The surface this minibinder covers, on a cyclase from Actinomadura, is a stretch of strands and loops with a helix along one edge. It is rich in acidic side chains, with small nonpolar patches between them. The 90-residue binder lays two helices across it.

Target sequence: MGTITESVNVTVPVAVAYRQWTRSETFPRFMAGVREVRRIDEATTRWAARGGGVVREFDVTVVERLPQERIAWTSPDGPLHSGVVTFRRLDATTARVTVRLEFDPERIAARTGDRAGALTRRLKGDLQRFKRLVEGRARDVDGVTV

Starting binder: HYSAAQLRRMIRRLKRAIMRLAKRRYRVHKRLREQSGDDDRRGRRGGRPGRPLSDAERERLRREIERLYRQIKRLMRQLYRLERELRRAQ

This is the structural model for those sequences.
């Protein structure tokens, strides 16, 4: 099993960053290749994502949810084995979001020939898009509904 | 040795089993989380939902979560072995 970890700092309160991550329908806006995420039950969502020119469906099941602290999940049908996202308060208006992913290096290598590096670049890009999404929405909401 | 068709069936069953265990782990974790901070009632023992958990009950649930995690990990390793076998059989 291979593991990668990436972080991004976001200029929003930790509660806002956590709440954004729990809005599963917004994952397509920041995760490359994700077309749709639908809720199946309180712990499980069904994803449709493109990889290698093919759209595949798979389920993601949450195994742990600690408000404003972490969400852990597993997905035996998905491209990645499991993951954890953690949220750390840096100050009243800033949080750090860290994602750790577990994956099978043989599965990744067979598809791309580039293992941790390609996945790392994708995760960094996804986190930068998440940062832009949450910071844009937070400014709009704070300016209107505070 | 198993045929490709047999391996596909075994893999499907294993994936379902992993997902069932993951849902169970989530439900147990949710019980622990929801019961641990509510103290506006007098503590009562019994099987009723919503009552505060004792320290012993909380520890039992933590052990159950850990057991489910280890079981899920074991089944995921088996899944990867079967997936390799399927690639070789094709």
């Amino acid at each position: 099993m291979g593991t990668i970890t990436e972080s991004v700092n976001v200029t929003v309160p930790v509660a806002v960053a956590y709440r954004q991550w729990t809005r599963s329908e917004t994952f397509p806006r920041f995760m490359a290749g994700v077309r749709e995420v639908r809720r199946i039950d309180e712990a499980t969502t069904r994803w449709a994502a493109r990889g290698g020119g093919v759209v595949r469906e798979f389920d993601v099941t949450v195994v742990e949810r600690l408000p404003q602290e972490r969400i852990a999940w597993t997905s035996p049908d998905g491209p990645l084995h499991s993951g954890v996202v953690t949220f750390r308060r840096l100050d009243a208006t800033t949080a750090r979001v860290t994602v750790r992913l577990e994956f099978d290096p043989e599965r990744i290598a067979a598809r791309t020939g580039d293992r941790a590096g390609a996945l790392t670049r994708r995760l960094k890009g996804d986190l930068q898009r998440f940062k832009r999404l949450v910071e844009g929405r937070a400014r709009d909401v704070d300016g209107v509904t505070v | 040795h198993y045929s490709a068709a047999q391996l596909r069936r075994m893999i499907r069953r294993l994936k379902r089993a992993i997902m069932r265990l993951a849902k169970r782990r989530y439900r147990v974790h949710k019980r622990l989380r929801e019961q641990s901070g509510d103290d506006d009632r007098r503590g009562r023992r019994g099987g009723r939902p919503g009552r505060p958990l004792s320290d012993a009950e909380r520890e039992r649930l933590r052990r159950e979560i850990e057991r489910l995690y280890r079981q899920i990990k074991r089944l995921m390793r088996q899944l990867y072995r079967l997936e390799r076998e399927l690639r070789r059989a094709q």

All structures and effects here are computed predictions, plausible but unverified by experiment. Each mutant is built on and compared with the baseline, the best design so far.

## Mutant 1: H29W

H29W is a probable setback for binding. The binder's His29, in the first helix, rests against the target's Glu64, Arg65 and Leu66. With tryptophan there, the binder cannot be placed reliably, perhaps because the ring is too large. His29 stays.

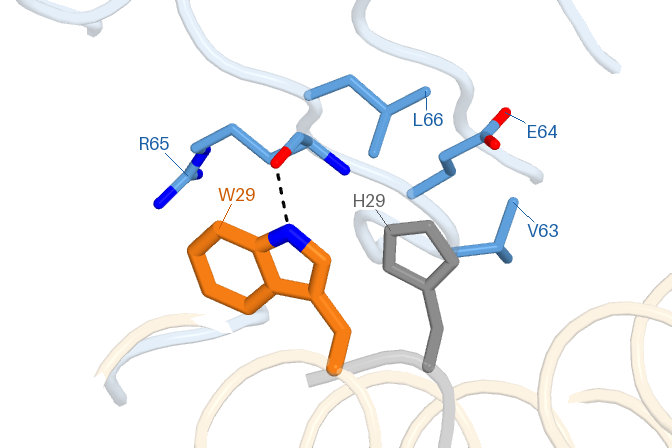
H29W, with the old side chain in gray, the new one in orange, and target residues Val63, Glu64, Arg65 and Leu66 in blue. These views use one predicted model apiece and draw its polar contacts as dashes; a bond that most other predictions lack is treated as absent in the text.

## Mutant 2: R87Q

Relative to the baseline, R87Q is predicted to make a poorer binder. Arg87, in the binder's second helix, forms a salt bridge with the target's Glu106. Neutral glutamine cannot supply that charge, which may be why no clear binding mode emerges.

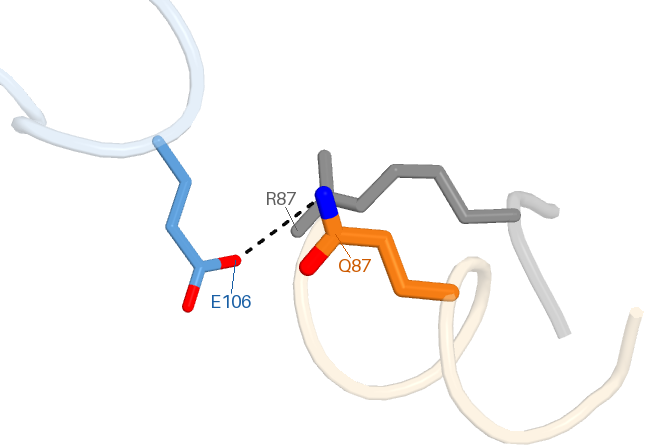
R87Q beside the target's Glu106.

## Mutant 3: M76F

M76F greatly improves modelled binding. Like methionine, the binder's Phe76 touches the target's Pro76 and His81, but a flat, rigid ring plausibly fits those two rings better. Nearby, binder Tyr80 gains a hydrogen bond to His81, while binder Arg84 trades its salt bridge with target Glu106 for simple contact. This becomes the baseline.

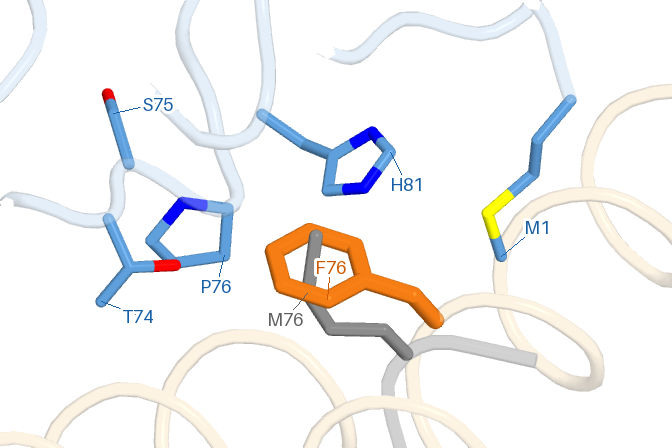
M76F with target residues Ser75, Pro76 and His81.

## Mutant 4: Y26E

Y26E produces much weaker predicted binding. The binder's Tyr26 covers the target's Glu42, Ala43, Val62 and Val63, and hydrogen bonds to Glu42 and Arg65. The mutant's placement is uncertain, probably because glutamate removes the ring and brings negative charge to an acidic neighbourhood.

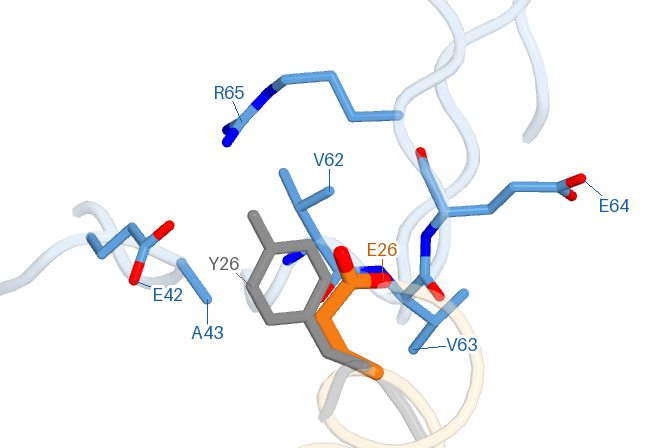
Y26E overlaid on the baseline pose, near target residues Glu42, Ala43, Val62 and Arg65.

## Mutant 5: K15V

K15V probably impairs binding severely. The binder's Lys15 lies against the target's Pro76 and forms a salt bridge with Asp77, though it also sits near the target's positive Arg107 and Arg111. Valine gives no dependable complex, suggesting that the bridge matters in this baseline.

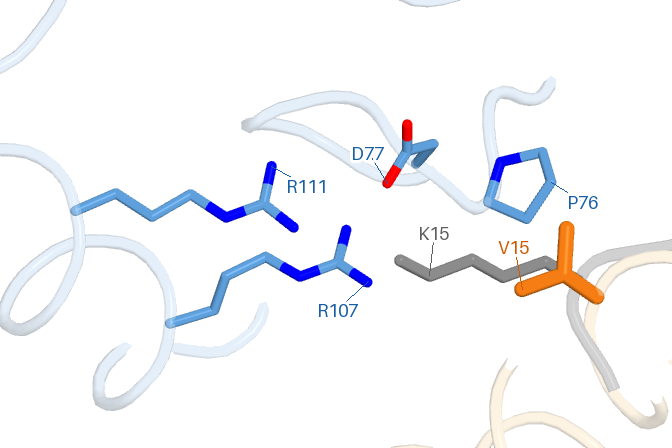
K15V overlaid on the baseline pose, with target residues Pro76, Asp77, Arg107 and Arg111.

## Mutant 6: R84K/R87P

R84K/R87P is expected to make a far poorer binder than the baseline. The new Lys84 forms salt bridges with the target's Asp104 and Glu106, but Pro87 loses arginine's bridge to Glu106 and finds no lasting contact. Proline also tends to disrupt helices, making it the likelier culprit, though neither change is tested alone. Both are dropped.

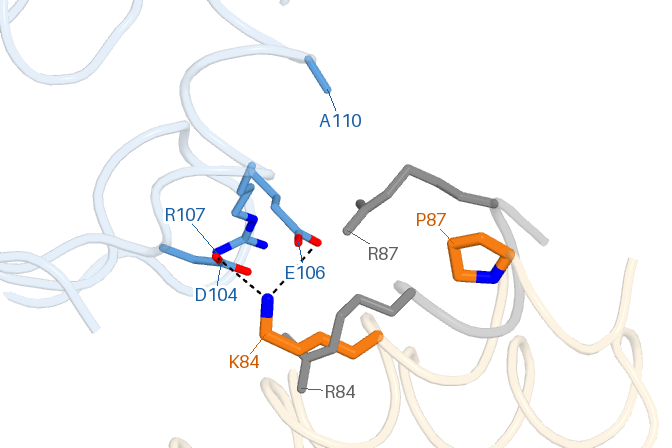
R84K/R87P with target residues Asp104, Glu106, Arg107 and Ala110.

## Mutant 7: Y80L

Y80L sharply reduces computed binding. The binder's Tyr80 touches the target's Met1, His81 and Asp104, and hydrogen bonds to His81. Leucine has neither the reach nor the hydroxyl, which may explain why the binder finds no convincing position.

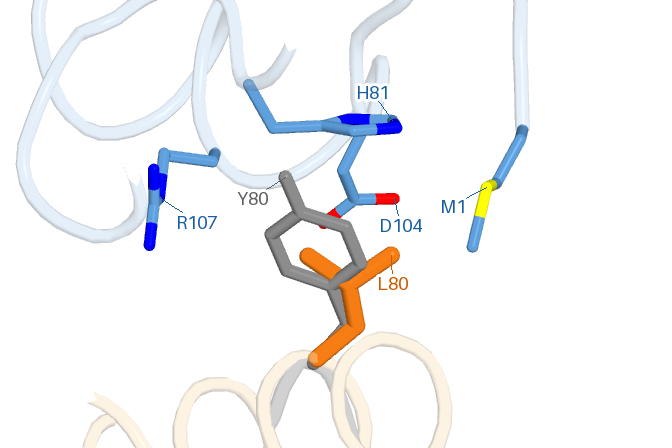
Y80L overlaid on the baseline pose, among target residues Met1, His81, Asp104 and Arg107.

## Mutant 8: K15F

The predicted result of K15F is much weaker binding. Like valine, phenylalanine cannot replace lysine's salt bridge to the target's Asp77, and the complex is again poorly defined. Two very different shapes faring alike points toward the lost charge.

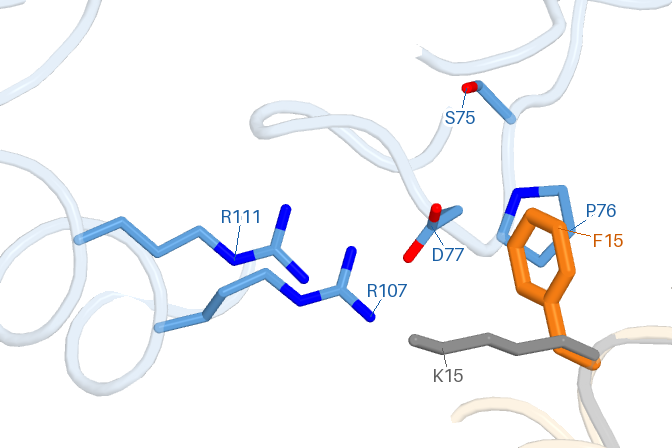
K15F overlaid on the baseline pose, near target residues Pro76, Asp77 and Arg111.

## Mutant 9: M19K/Y26F

M19K/Y26F is a probable improvement. The binder's Met19 touches the target's Asp59, Thr61 and Pro76, whereas Lys19 keeps the proline contact and forms salt bridges with target Asp59 and Asp77. Binder Phe26 gives up tyrosine's hydrogen bonds but still covers target Glu42, Ala43 and Val62. The new bridges are an appealing explanation, although the two effects cannot be separated. Both changes enter the baseline.

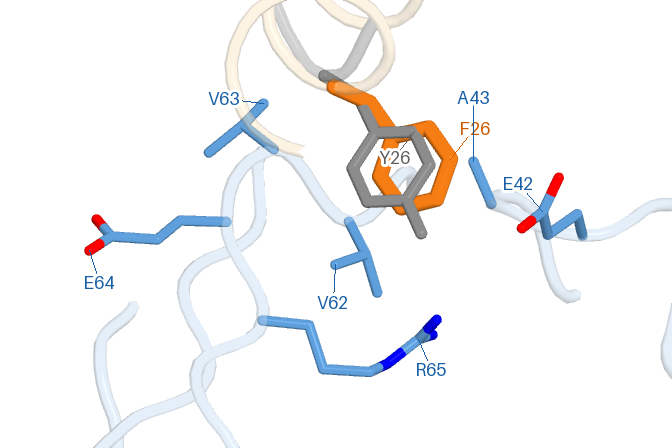
Y26F with target residues Glu42, Ala43, Val62 and Arg65.

## Mutant 10: K23R

Relative to the baseline, K23R is predicted to make a roughly equivalent binder. The binder's Lys23 forms a salt bridge with the target's Asp41, while arginine only grazes Asp41, Thr44 and Thr61. That bridge seems to contribute little, but with no gain, Lys23 stays.

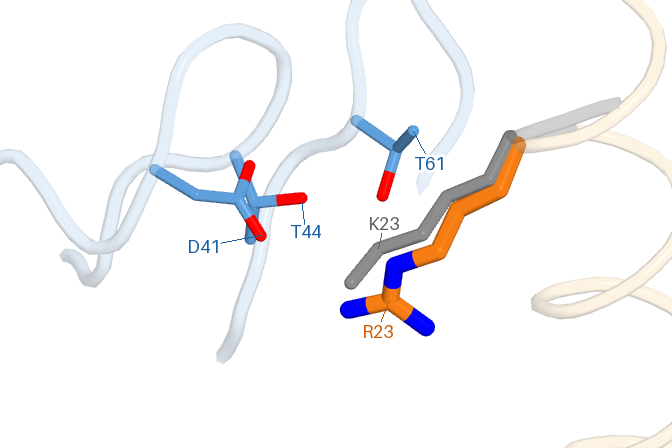
K23R near target residues Asp41, Thr44 and Thr61.

## Mutant 11: F26Y/L79A

F26Y/L79A reduces modelled binding. The restored tyrosine regains hydrogen bonds to the target's Glu42 and Arg65, while alanine loses leucine's light touch on target Pro76 and Arg107. Either change could be responsible, and the added hydrogen bonds do not secure a gain. Neither is kept.

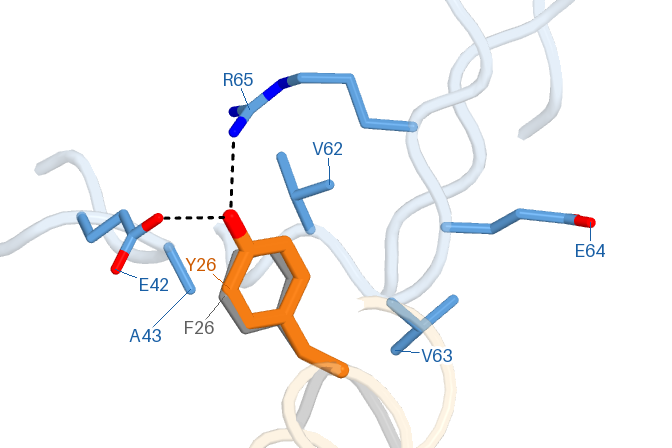
F26Y with target residues Glu42, Ala43, Val63 and Arg65.

## Mutant 12: F76V

F76V is expected to produce weaker binding. The binder's Phe76 spans the target's Ser75, Pro76 and His81, but valine reaches only His81. Alongside the methionine result, this suggests that the site rewards both reach and a broad face.

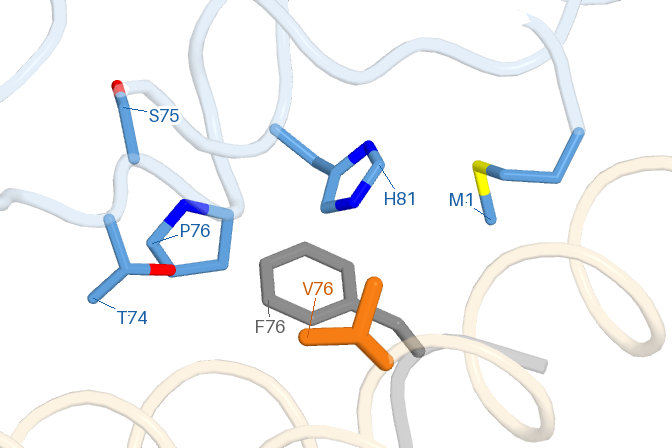
F76V with target residues Ser75, Pro76 and His81.

## Mutant 13: L79W

L79W is probably a major impairment. The binder's Leu79 only brushes the target's Pro76 and Arg107, yet tryptophan leaves the binder without a clear placement. Light contact need not mean spare room, and the double ring may crowd the interface.

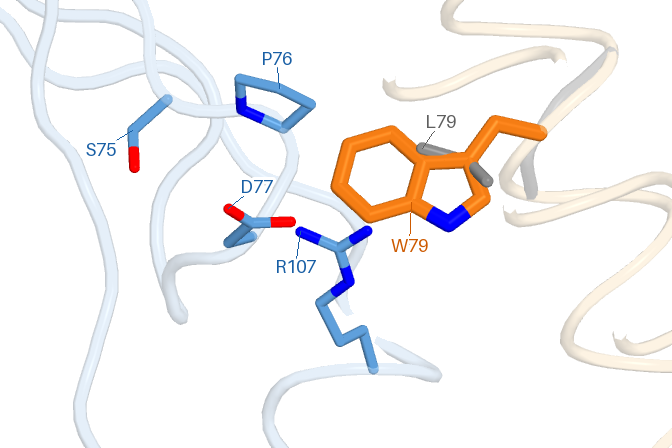
L79W overlaid on the baseline pose, near target residues Pro76, Asp77 and Arg107.

## Mutant 14: K15Q

K15Q is predicted to make a better binder than the baseline. Glutamine touches the target's Pro76 and Asp77, giving up lysine's salt bridge but also its likely repulsion from target Arg111. Why is the charge dispensable now? Unlike in the valine and phenylalanine mutants, binder Lys19 is present to pair with Asp77, which may be the difference. Gln15 joins the baseline.

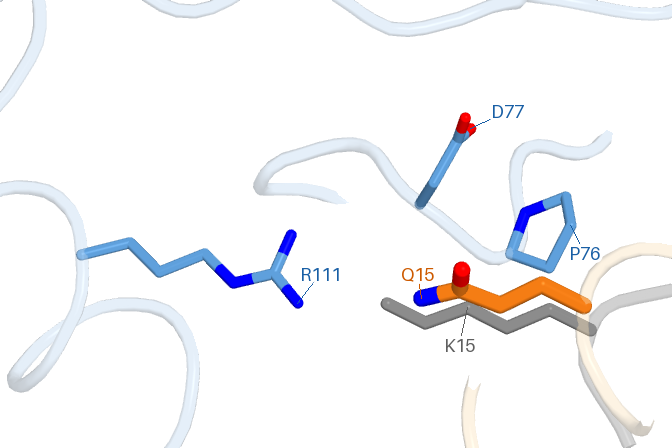
K15Q with target residues Pro76, Asp77 and Arg111.

## Mutant 15: R25L

R25L reduces computed binding. Both arginine and leucine lean on the target's Val63, but the binder as a whole adopts a different pose. The local contacts do not explain the loss, and Arg25 stays.

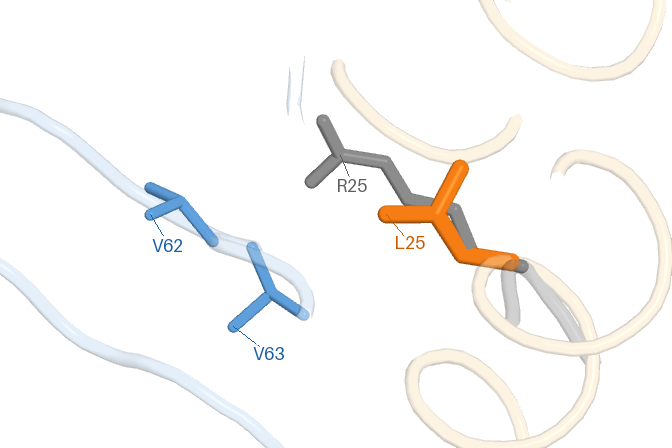
R25L near target residues Val62 and Val63, with the baseline binder overlaid on the new pose.

## Mutant 16: Q15I

Q15I leaves predicted binding essentially unaltered. Isoleucine touches the target's Pro76 and Asp77, as glutamine does. Tolerance of a nonpolar residue here supports the idea that binder Lys19 now satisfies Asp77. The baseline keeps Gln15.

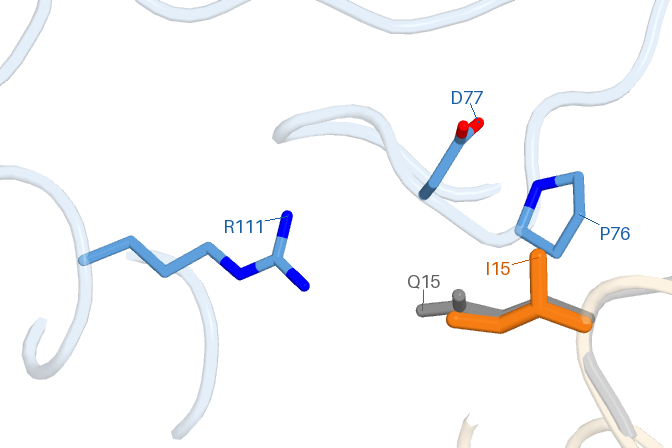
Q15I with target residues Pro76, Asp77 and Arg111.

## Mutant 17: I18F

I18F is probably a large step backward. The binder's Ile18 sits against the target's Pro76. Phenylalanine keeps that contact and adds target Thr74, but the binder's Phe76 loses its hold on target Ser75 and Pro76. The two rings appear to compete for one small patch.

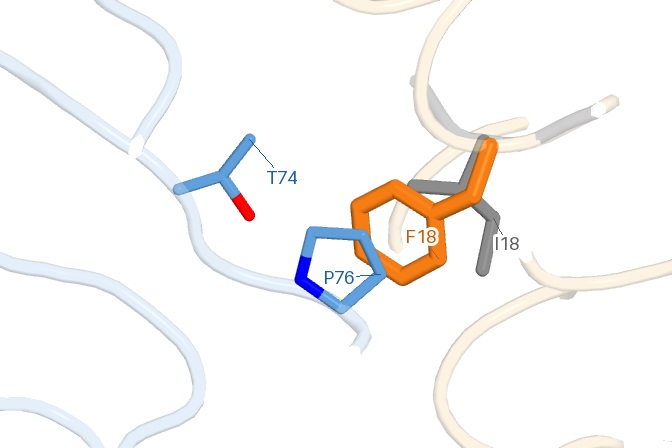
I18F with target residues Thr74 and Pro76.

## Mutant 18: A22M

A22M is expected to make a far poorer binder than the baseline. The binder's small Ala22 lies directly against the target's Thr61. Methionine yields no reliable complex, plausibly because it pushes the helix off the strand.

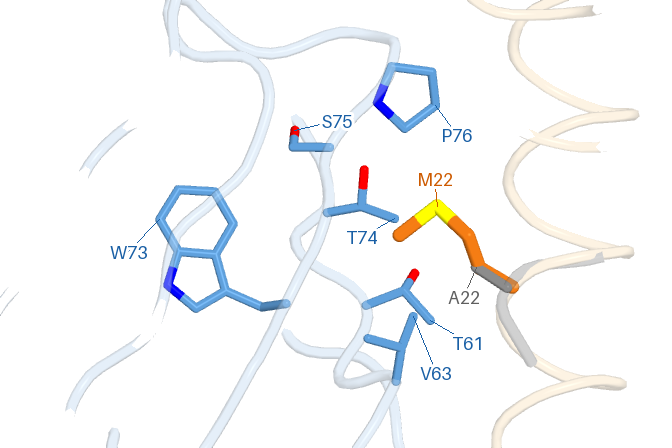
A22M overlaid on the baseline pose, near target residues Thr61, Val63 and Thr74.

## What this target wants

The best design is mutant 14, which carries K15Q/M19K/Y26F/M76F. It is predicted to bind far better than the start, with a confidently modelled interface.

Final binder: HYSAAQLRRMIRRLQRAIKRLAKRRFRVHKRLREQSGDDDRRGRRGGRPGRPLSDAERERLRREIERLYRQIKRLFRQLYRLERELRRAQ

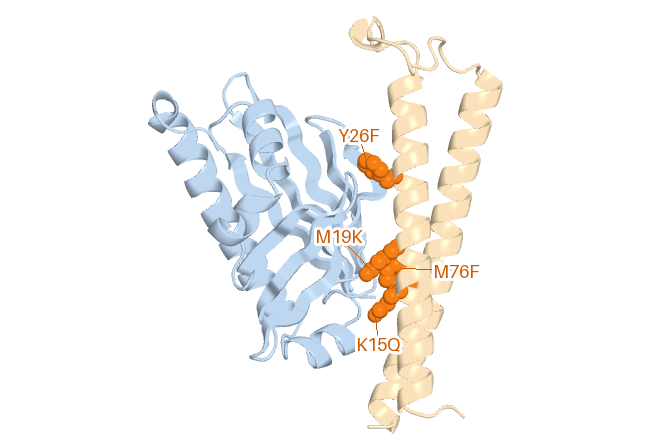
The final complex, with the target in pale blue, the binder in pale orange, and side chains that differ from the start as orange spheres.

The predictions favor a snug cluster around the target's Pro76 and His81: aromatic Phe76 and Tyr80 on the binder, with medium-sized aliphatic residues at 18 and 79. Along the binder's first helix, they favor a small residue at 22 against target Thr61, an aromatic ring at 26 over target Ala43 and Val62, and keeping Arg25 and His29.

They also favor positive charge where it meets acids, with binder Lys19 between target Asp59 and Asp77, and binder Arg87 beside target Glu106. With Lys19 in place, binder position 15, near the target's Arg111, fares better neutral.

They argue against extra bulk at binder positions 18, 22, 29 and 79, smaller side chains at 76 and 80, an acid at 26, and probably proline at 87 or leaving the target's Asp77 without a positive partner.